Scientist: The target is a CheY-like chemotaxis protein from Stella: MNGGDGQGLRVLLLEDEALVAMLMEDMLTDLGCVPVGPFAELAEAQAFVRANPQGMDAAIIDINVAGYPSYPLAQMLKETNVPFAFSTGYDVSGIEPEWRQYPWLRKPFMMPDLEQVLATLRSSVPA
The starting binder is a nanobody, numbered sequentially along its chain: DVQLVESGGGVVQPGGSLRLSCVASGYPISFLSMGWYRQAPGKEREKVAHISTNGRTRYADSAKGRFTISRDESKNTVYLQMNSLRPEDTAAYYCRAADFSRYRLYWGQGTLVTVSS

A model of the two together, with the target as the first chain:
Amino acid sequence: MNGGDGQGLRVLLLEDEALVAMLMEDMLTDLGCVPVGPFAELAEAQAFVRANPQGMDAAIIDINVAGYPSYPLAQMLKETNVPFAFSTGYDVSGIEPEWRQYPWLRKPFMMPDLEQVLATLRSSVPA
Amino acid sequence: DVQLVESGGGVVQPGGSLRLSCVASGYPISFLSMGWYRQAPGKEREKVAHISTNGRTRYADSAKGRFTISRDESKNTVYLQMNSLRPEDTAAYYCRAADFSRYRLYWGQGTLVTVSS
Repeated sequence: MNGGDGQGLRVLLLEDEALVAMLMEDMLTDLGCVPVGPFAELAEAQAFVRANPQGMDAAIIDINVAGYPSYPLAQMLKETNVPFAFSTGYDVSGIEPEWRQYPWLRKPFMMPDLEQVLATLRSSVPA
Repeated sequence: DVQLVESGGGVVQPGGSLRLSCVASGYPISFLSMGWYRQAPGKEREKVAHISTNGRTRYADSAKGRFTISRDESKNTVYLQMNSLRPEDTAAYYCRAADFSRYRLYWGQGTLVTVSS
């Protein structure tokens, strides 16, 4: 039982809009998670995952960062068995068909939406 | 809109204590996720302590055991009690508030803490 500080799920964030990134960071902290990043560029997030394959428990990654799709990072996370969800300003049609089985959040989202996605990701984290 | 004003900074010897205050106006702090950040000269701003909307607290490793974040809803104020201060705690300290329902962040102006003999 945690008395006031508990270990939390380490969640990598890829998000290029600074306001959104800071809000997500605070939302995750409020929910007891440990934000990793946030990263504003795909290459930075890829470098982090490559250098630290056990440095995160889950990820929430913007589908489109600086005009480029984030699928290369999603592929890296899939290969290293890190559960992840996409975030997007569009509905599911903005996600390529082969990636639509993964959880996703439509921006702007509220705390209950984030909680639900995190619950899904927690159930996928290896013990 | 929400305005945050920090106070309580100053010069203190190593091992000393300071209490920082962040007074919020324009919105009740019970609806805000709040934290203290610091920025030492030449370094990036870093989170020090966090208090969630439901009162749960969290600390950076460098602060655990020495700093305590708390709030007083009747004064609409968040505090940072800093004990056993070290020269490496020297920084400008900033209050941040997040309103998740409106997708807004607010920063205070900062208050300077200097730990030196």
Where do they meet?

Colleague: Mainly along a target helix bearing greasy Leu19, Met22, Leu23 and Met27, polar Thr29, and acidic Glu25, Asp26 and Asp30, with a neighboring stretch around Phe109. All structures and binding effects here are computed rather than measured, and may be mistaken.

Scientist: The first step is R96L. The binder's CDR3 Arg96 rests on target Met22 and forms a salt bridge with Asp26. What is the expected outcome?

Colleague: Diminished binding is predicted. Leucine keeps the Met22 contact but cannot pair with Asp26. The pose shifts, and although new salt bridges reach target Glu25, binder Ser33 and His50 lose their hydrogen bonds to Asp30. The arginine's charge probably helps hold the nanobody in place.

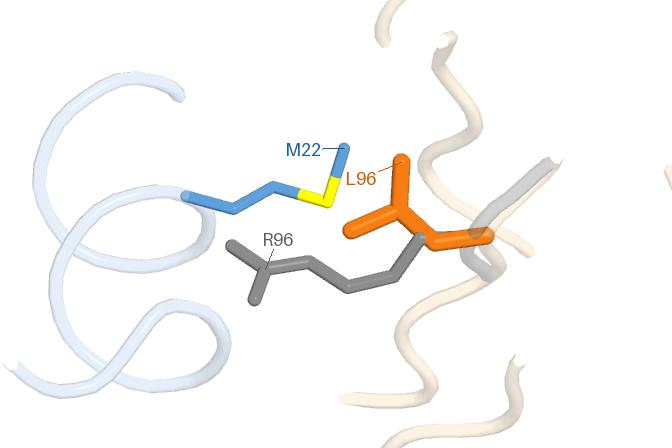
R96L beside target Met22, with the old binder laid onto the new pose; in close-ups the old side chain is gray, the new one orange and target residues blue. Throughout, dashed lines are the polar contacts of just the one model drawn; a bond that most other predictions lack is treated as absent in the text.

Scientist: Ser52, in CDR2, sits against target Asp30. Is S52R likely to make the binder stickier?

Colleague: No, it is expected to be much less sticky. Arginine still touches Asp30 and bonds to the target's Thr29 backbone, but forms no salt bridge. Binder His50 and Arg56 both lose their hydrogen bonds to Asp30, suggesting that the long side chain disturbs its neighbors.

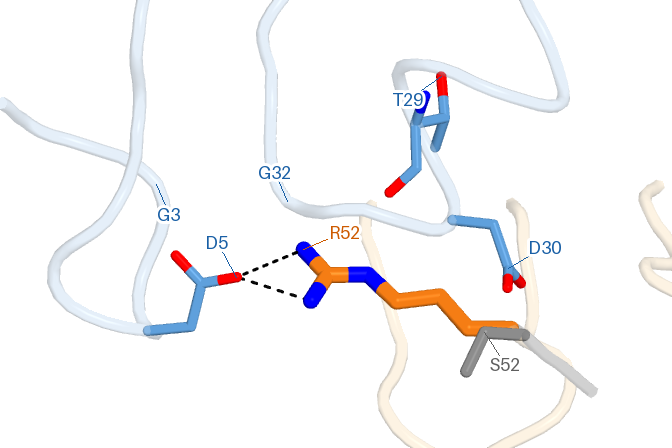
S52R near target Thr29, Asp30 and Gly32.

Scientist: CDR3's Phe100 lies against target Asp26, Met27, Asp30 and Met111. Should I worry that F100Y might wreck binding?

Colleague: Yes, binding is predicted to worsen. Tyrosine adds hydrogen bonds to Asp30 and the backbones of Asp26 and Met27, but binder Ser33, His50 and Thr53 lose theirs to Asp30. Despite some gains elsewhere, the hydroxyl seems to disrupt a network that was already well arranged.

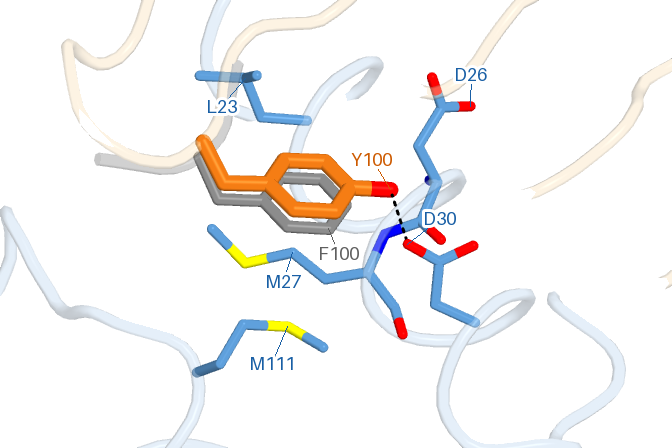
F100Y among target Leu23, Asp26, Met27, Asp30 and Met111.

Scientist: Tyr103, also in CDR3, covers target Leu23, Met27, Pro108 and Met110 and hydrogen-bonds to the Phe109 backbone. What should we expect from Y103I?

Colleague: Greatly diminished binding, as modelled. Isoleucine only grazes the patch, and the hydrogen bond disappears. Being hydrophobic is apparently not enough without the reach of a ring.

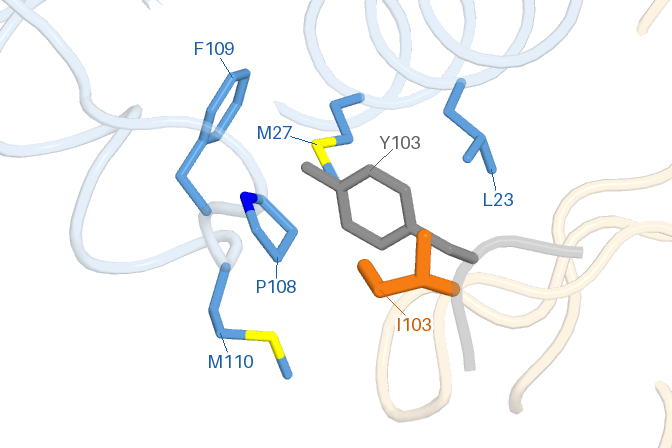
Y103I facing target Leu23, Met27, Pro108, Phe109 and Met110.

Scientist: This step pairs S33G with R104N. The binder's CDR1 Ser33 hydrogen-bonds to target Asp30, while its CDR3 Arg104 just brushes Leu23. Any stickier?

Colleague: No, it is predicted to be far less sticky, and the model cannot place the binder reliably. Glycine lacks the hydroxyl that Asp30 could use, but either swap might be responsible.

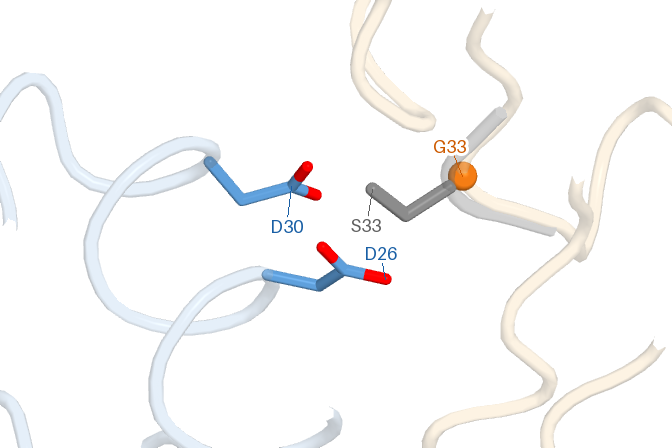
S33G near target Asp26 and Asp30, with the variant laid onto the earlier pose.

Scientist: Back at binder Ser52, against target Asp30, I'm worried about S52H. Should I be?

Colleague: Yes, binding is predicted to worsen sharply. No trustworthy pose emerges, so there are no contacts to read. A ring may simply be too bulky there.

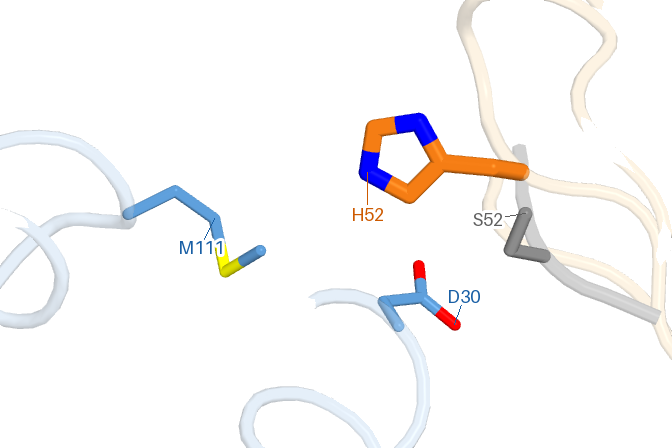
S52H with target Asp30 and Met111.

Scientist: Next come F100G and Y103V together. Binder Phe100 lies over target Met27 and Met111, and Tyr103 over the patch from Leu23 to Pro108. What is the expected result?

Colleague: Much weaker binding is predicted, with no dependable pose. Removing both rings presumably strips away much of the hydrophobic contact, though their shares can't be separated.

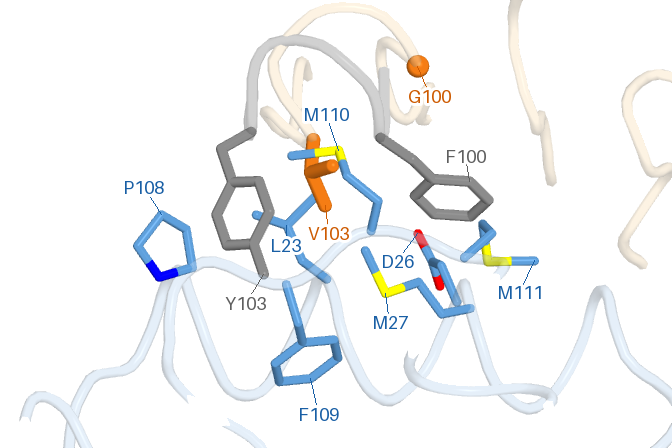
F100G and Y103V near target Leu23, Met27, Phe109 and Met111, with the variant laid onto the earlier pose.

Scientist: CDR3's Ala98 touches target Asp26, and Phe100 reaches across to Met111. Are A98R and F100M together likely to tighten the grip?

Colleague: No, a looser grip is expected. Arg98 gains a salt bridge with Asp26, but Met100 misses Met111. The pose shifts, and binder Ser33 and His50 let go of Asp30. The new charge pair seemingly can't make up for that rearrangement, whichever swap causes it.

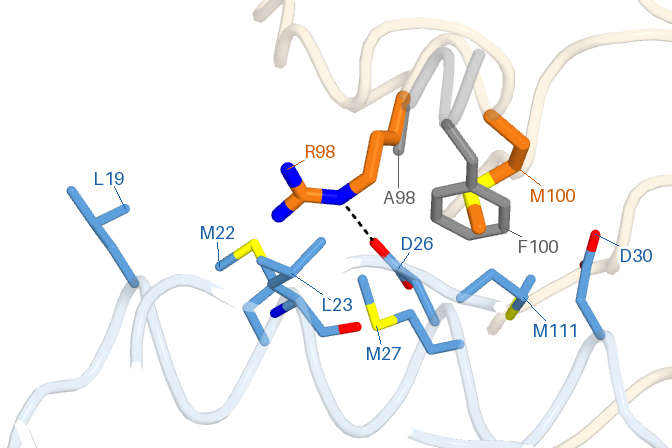
A98R and F100M near target Leu23, Asp26, Asp30 and Met111, with the old binder laid onto the new pose.

Scientist: Binder Tyr103 has that patch around target Leu23 and Met27, plus its bond to the Phe109 backbone. Might Y103W wreck binding?

Colleague: No, it is predicted to enhance it. Tryptophan keeps the backbone bond and, while giving up Met110, adds packing against target Val20, Lys107 and Phe109. Its broader ring probably covers more greasy surface while still offering a hydrogen bond donor. The working design now carries Trp103.

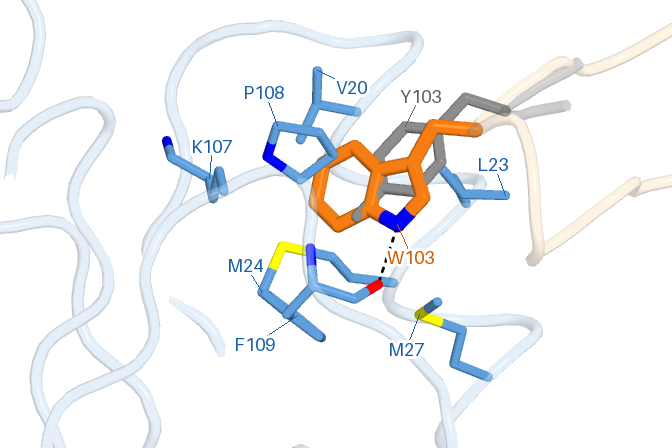
Y103W among target Val20, Leu23, Met27, Lys107, Pro108 and Phe109.

Scientist: On that design, what do we expect from S52K, where the binder's serine touches target Asp30?

Colleague: A large drop in predicted binding. Lysine touches Asp30 without forming a salt bridge, and binder Arg56 loses its bond to the Asp30 backbone. That modest change hardly explains so big a drop, though crowding would fit the arginine and histidine results too.

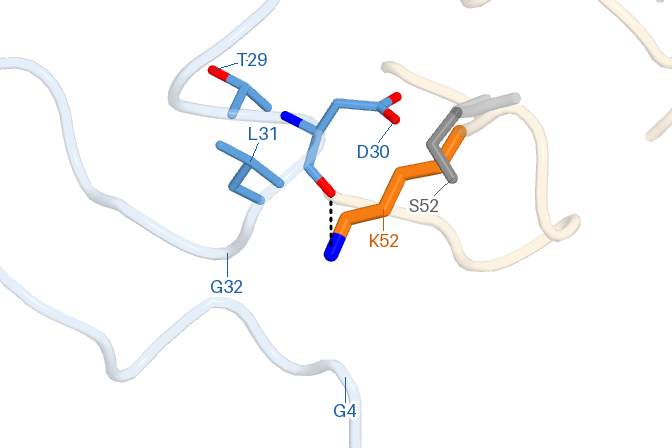
S52K near target Thr29, Asp30, Leu31 and Gly32.

Scientist: Now T53E with W103L. CDR2's Thr53 bonds through its backbone to target Asp30, and Trp103 spans the patch from Val20 to Phe109. Is the pair likely to be stickier?

Colleague: No, it is modelled as less sticky. Glu53 keeps the backbone bond but brings negative charge close to Asp30. Leu103 reaches only Leu23 and Met110 and loses the bond to Phe109. Repulsion and thinner packing could both contribute.

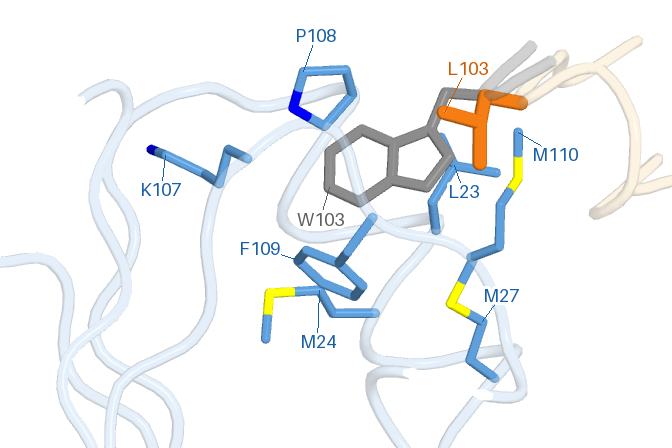
W103L facing target Leu23, Met27, Phe109 and Met110.

Scientist: Binder Ser33 bonds to target Asp30, and Phe100 rests on that aspartate and Met27. Should S33I with F100N worry me?

Colleague: Yes, predicted binding falls steeply, and the pose is too uncertain to interpret. One swap removes a hydroxyl and the other trades a greasy ring for a small amide, so both are plausible causes.

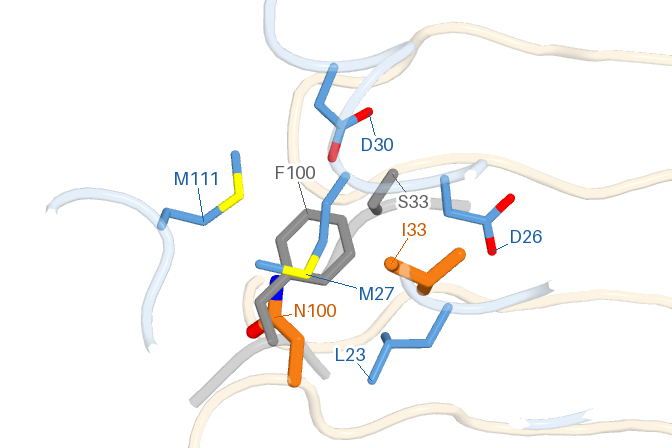
S33I and F100N near target Asp26, Met27, Asp30 and Met111.

Scientist: What is the outlook for S52E with A98V? Binder Ser52 touches target Asp30, and Ala98 touches Asp26.

Colleague: Binding is predicted to be far weaker. Val98 still meets Asp26, while Glu52 puts a longer, like-charged side chain against Asp30. Binder His50 also comes off target Thr29, and Leu105 off Leu23. Glutamate is the natural suspect, but valine isn't cleared.

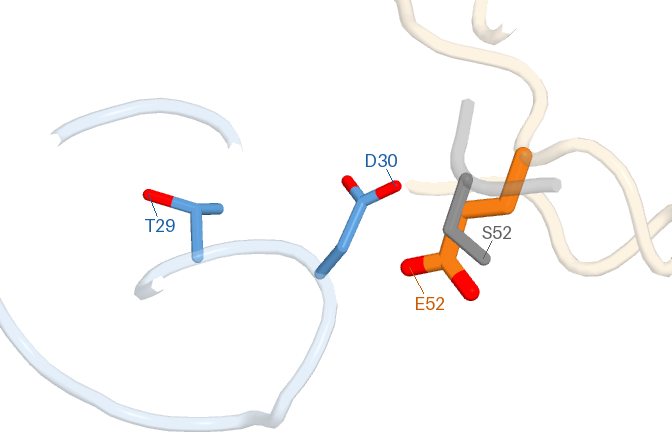
S52E beside target Thr29 and Asp30.

Scientist: In the working design, CDR2's Arg58 bonds to the backbone of target Cys33, and CDR3's Leu105 lies on Leu19, Met22 and Leu23. Would R58V with L105I be stickier?

Colleague: Yes, it is expected to be stickier. Val58 trades that bond for contact with Thr29, and Ile105 keeps the same partners as leucine. The binder's framework Trp107 settles onto Met22, although its Lys47 loses a salt bridge with Asp26. Snugger packing along the helix may explain the gain, but neither swap can take sole credit. Both join the working design.

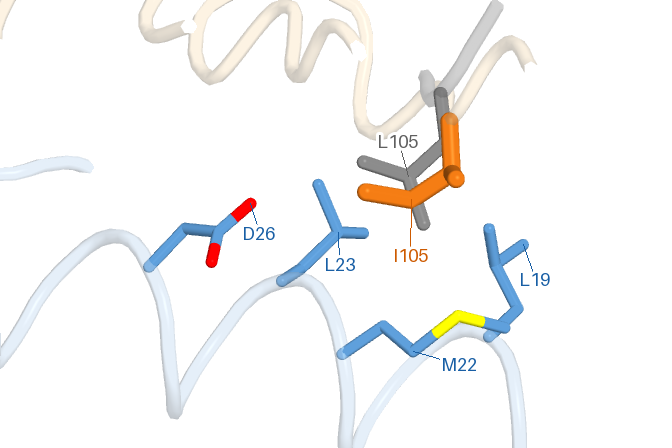
L105I against target Leu19, Met22, Leu23 and Asp26.

Scientist: Binder Arg96 now pairs with target Glu25 and Asp26 and rests on Met22, while CDR3's Asp99 skims Leu23. Could R96I with D99G wreck binding?

Colleague: Yes, it is predicted to worsen greatly, leaving no credible pose. Losing the positive charge would fit the earlier leucine result, though glycine might also loosen the loop.

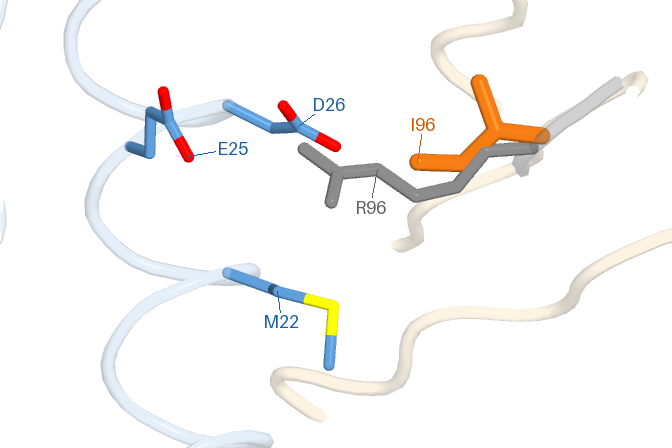
R96I near target Met22, Glu25 and Asp26, with the variant laid onto the earlier pose.

Scientist: Binder Ser52 touches target Asp30, and Thr53 bonds to it through the backbone. What is expected from S52A with T53I?

Colleague: Improved binding is predicted, so both are kept. Ala52 still touches Asp30, and Ile53 retains the backbone bond, which needs no particular side chain. The contacts don't explain the gain or show which swap supplies it, but alanine fits the idea that position 52 has little room.

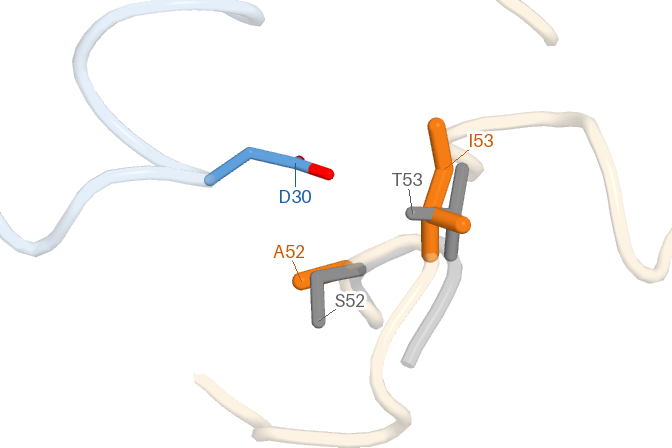
S52A and T53I beside target Asp30.

Scientist: Which design comes out best overall?

Colleague: That one, carrying S52A, T53I, R58V, Y103W and L105I. It is predicted to bind far better than the start, with a confidently modelled interface: DVQLVESGGGVVQPGGSLRLSCVASGYPISFLSMGWYRQAPGKEREKVAHIAINGRTVYADSAKGRFTISRDESKNTVYLQMNSLRPEDTAAYYCRAADFSRWRIYWGQGTLVTVSS

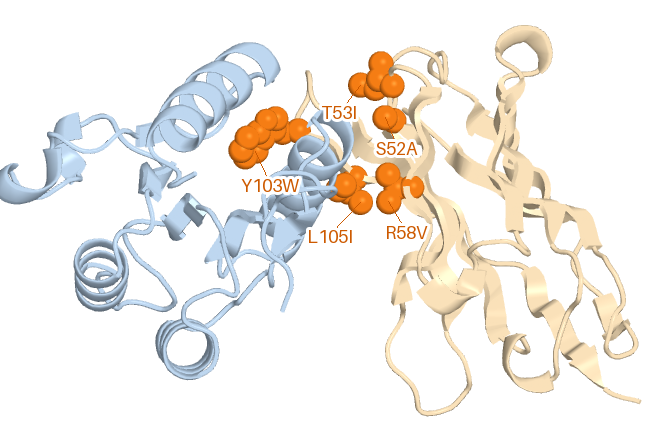
The final complex, with the target pale blue, the binder pale orange and side chains that differ from the start as orange spheres.

Scientist: So what does this target want from a binder?

Colleague: The predictions favor hydrophobic cover beside carefully placed polar partners. On the greasy side, that means tryptophan at binder position 103, reaching the target's Phe109 backbone, phenylalanine at 100 over Met27 and Met111, and an aliphatic residue at 105 on Leu19, Met22 and Leu23. For the acids, they favor Arg96 paired with target Asp26, and binder Ser33, His50, Arg56 and the backbone of 53 bonded around Asp30. Position 52 does best small, and the best design has uncharged, branched residues at 53 and 58.

They disfavor bulk at 52 whatever its charge, aliphatic replacements at 96 or 103, and probably acids next to Asp30. Even an added hydrogen bond or salt bridge can accompany weaker predicted binding when the existing network around Asp30 comes apart.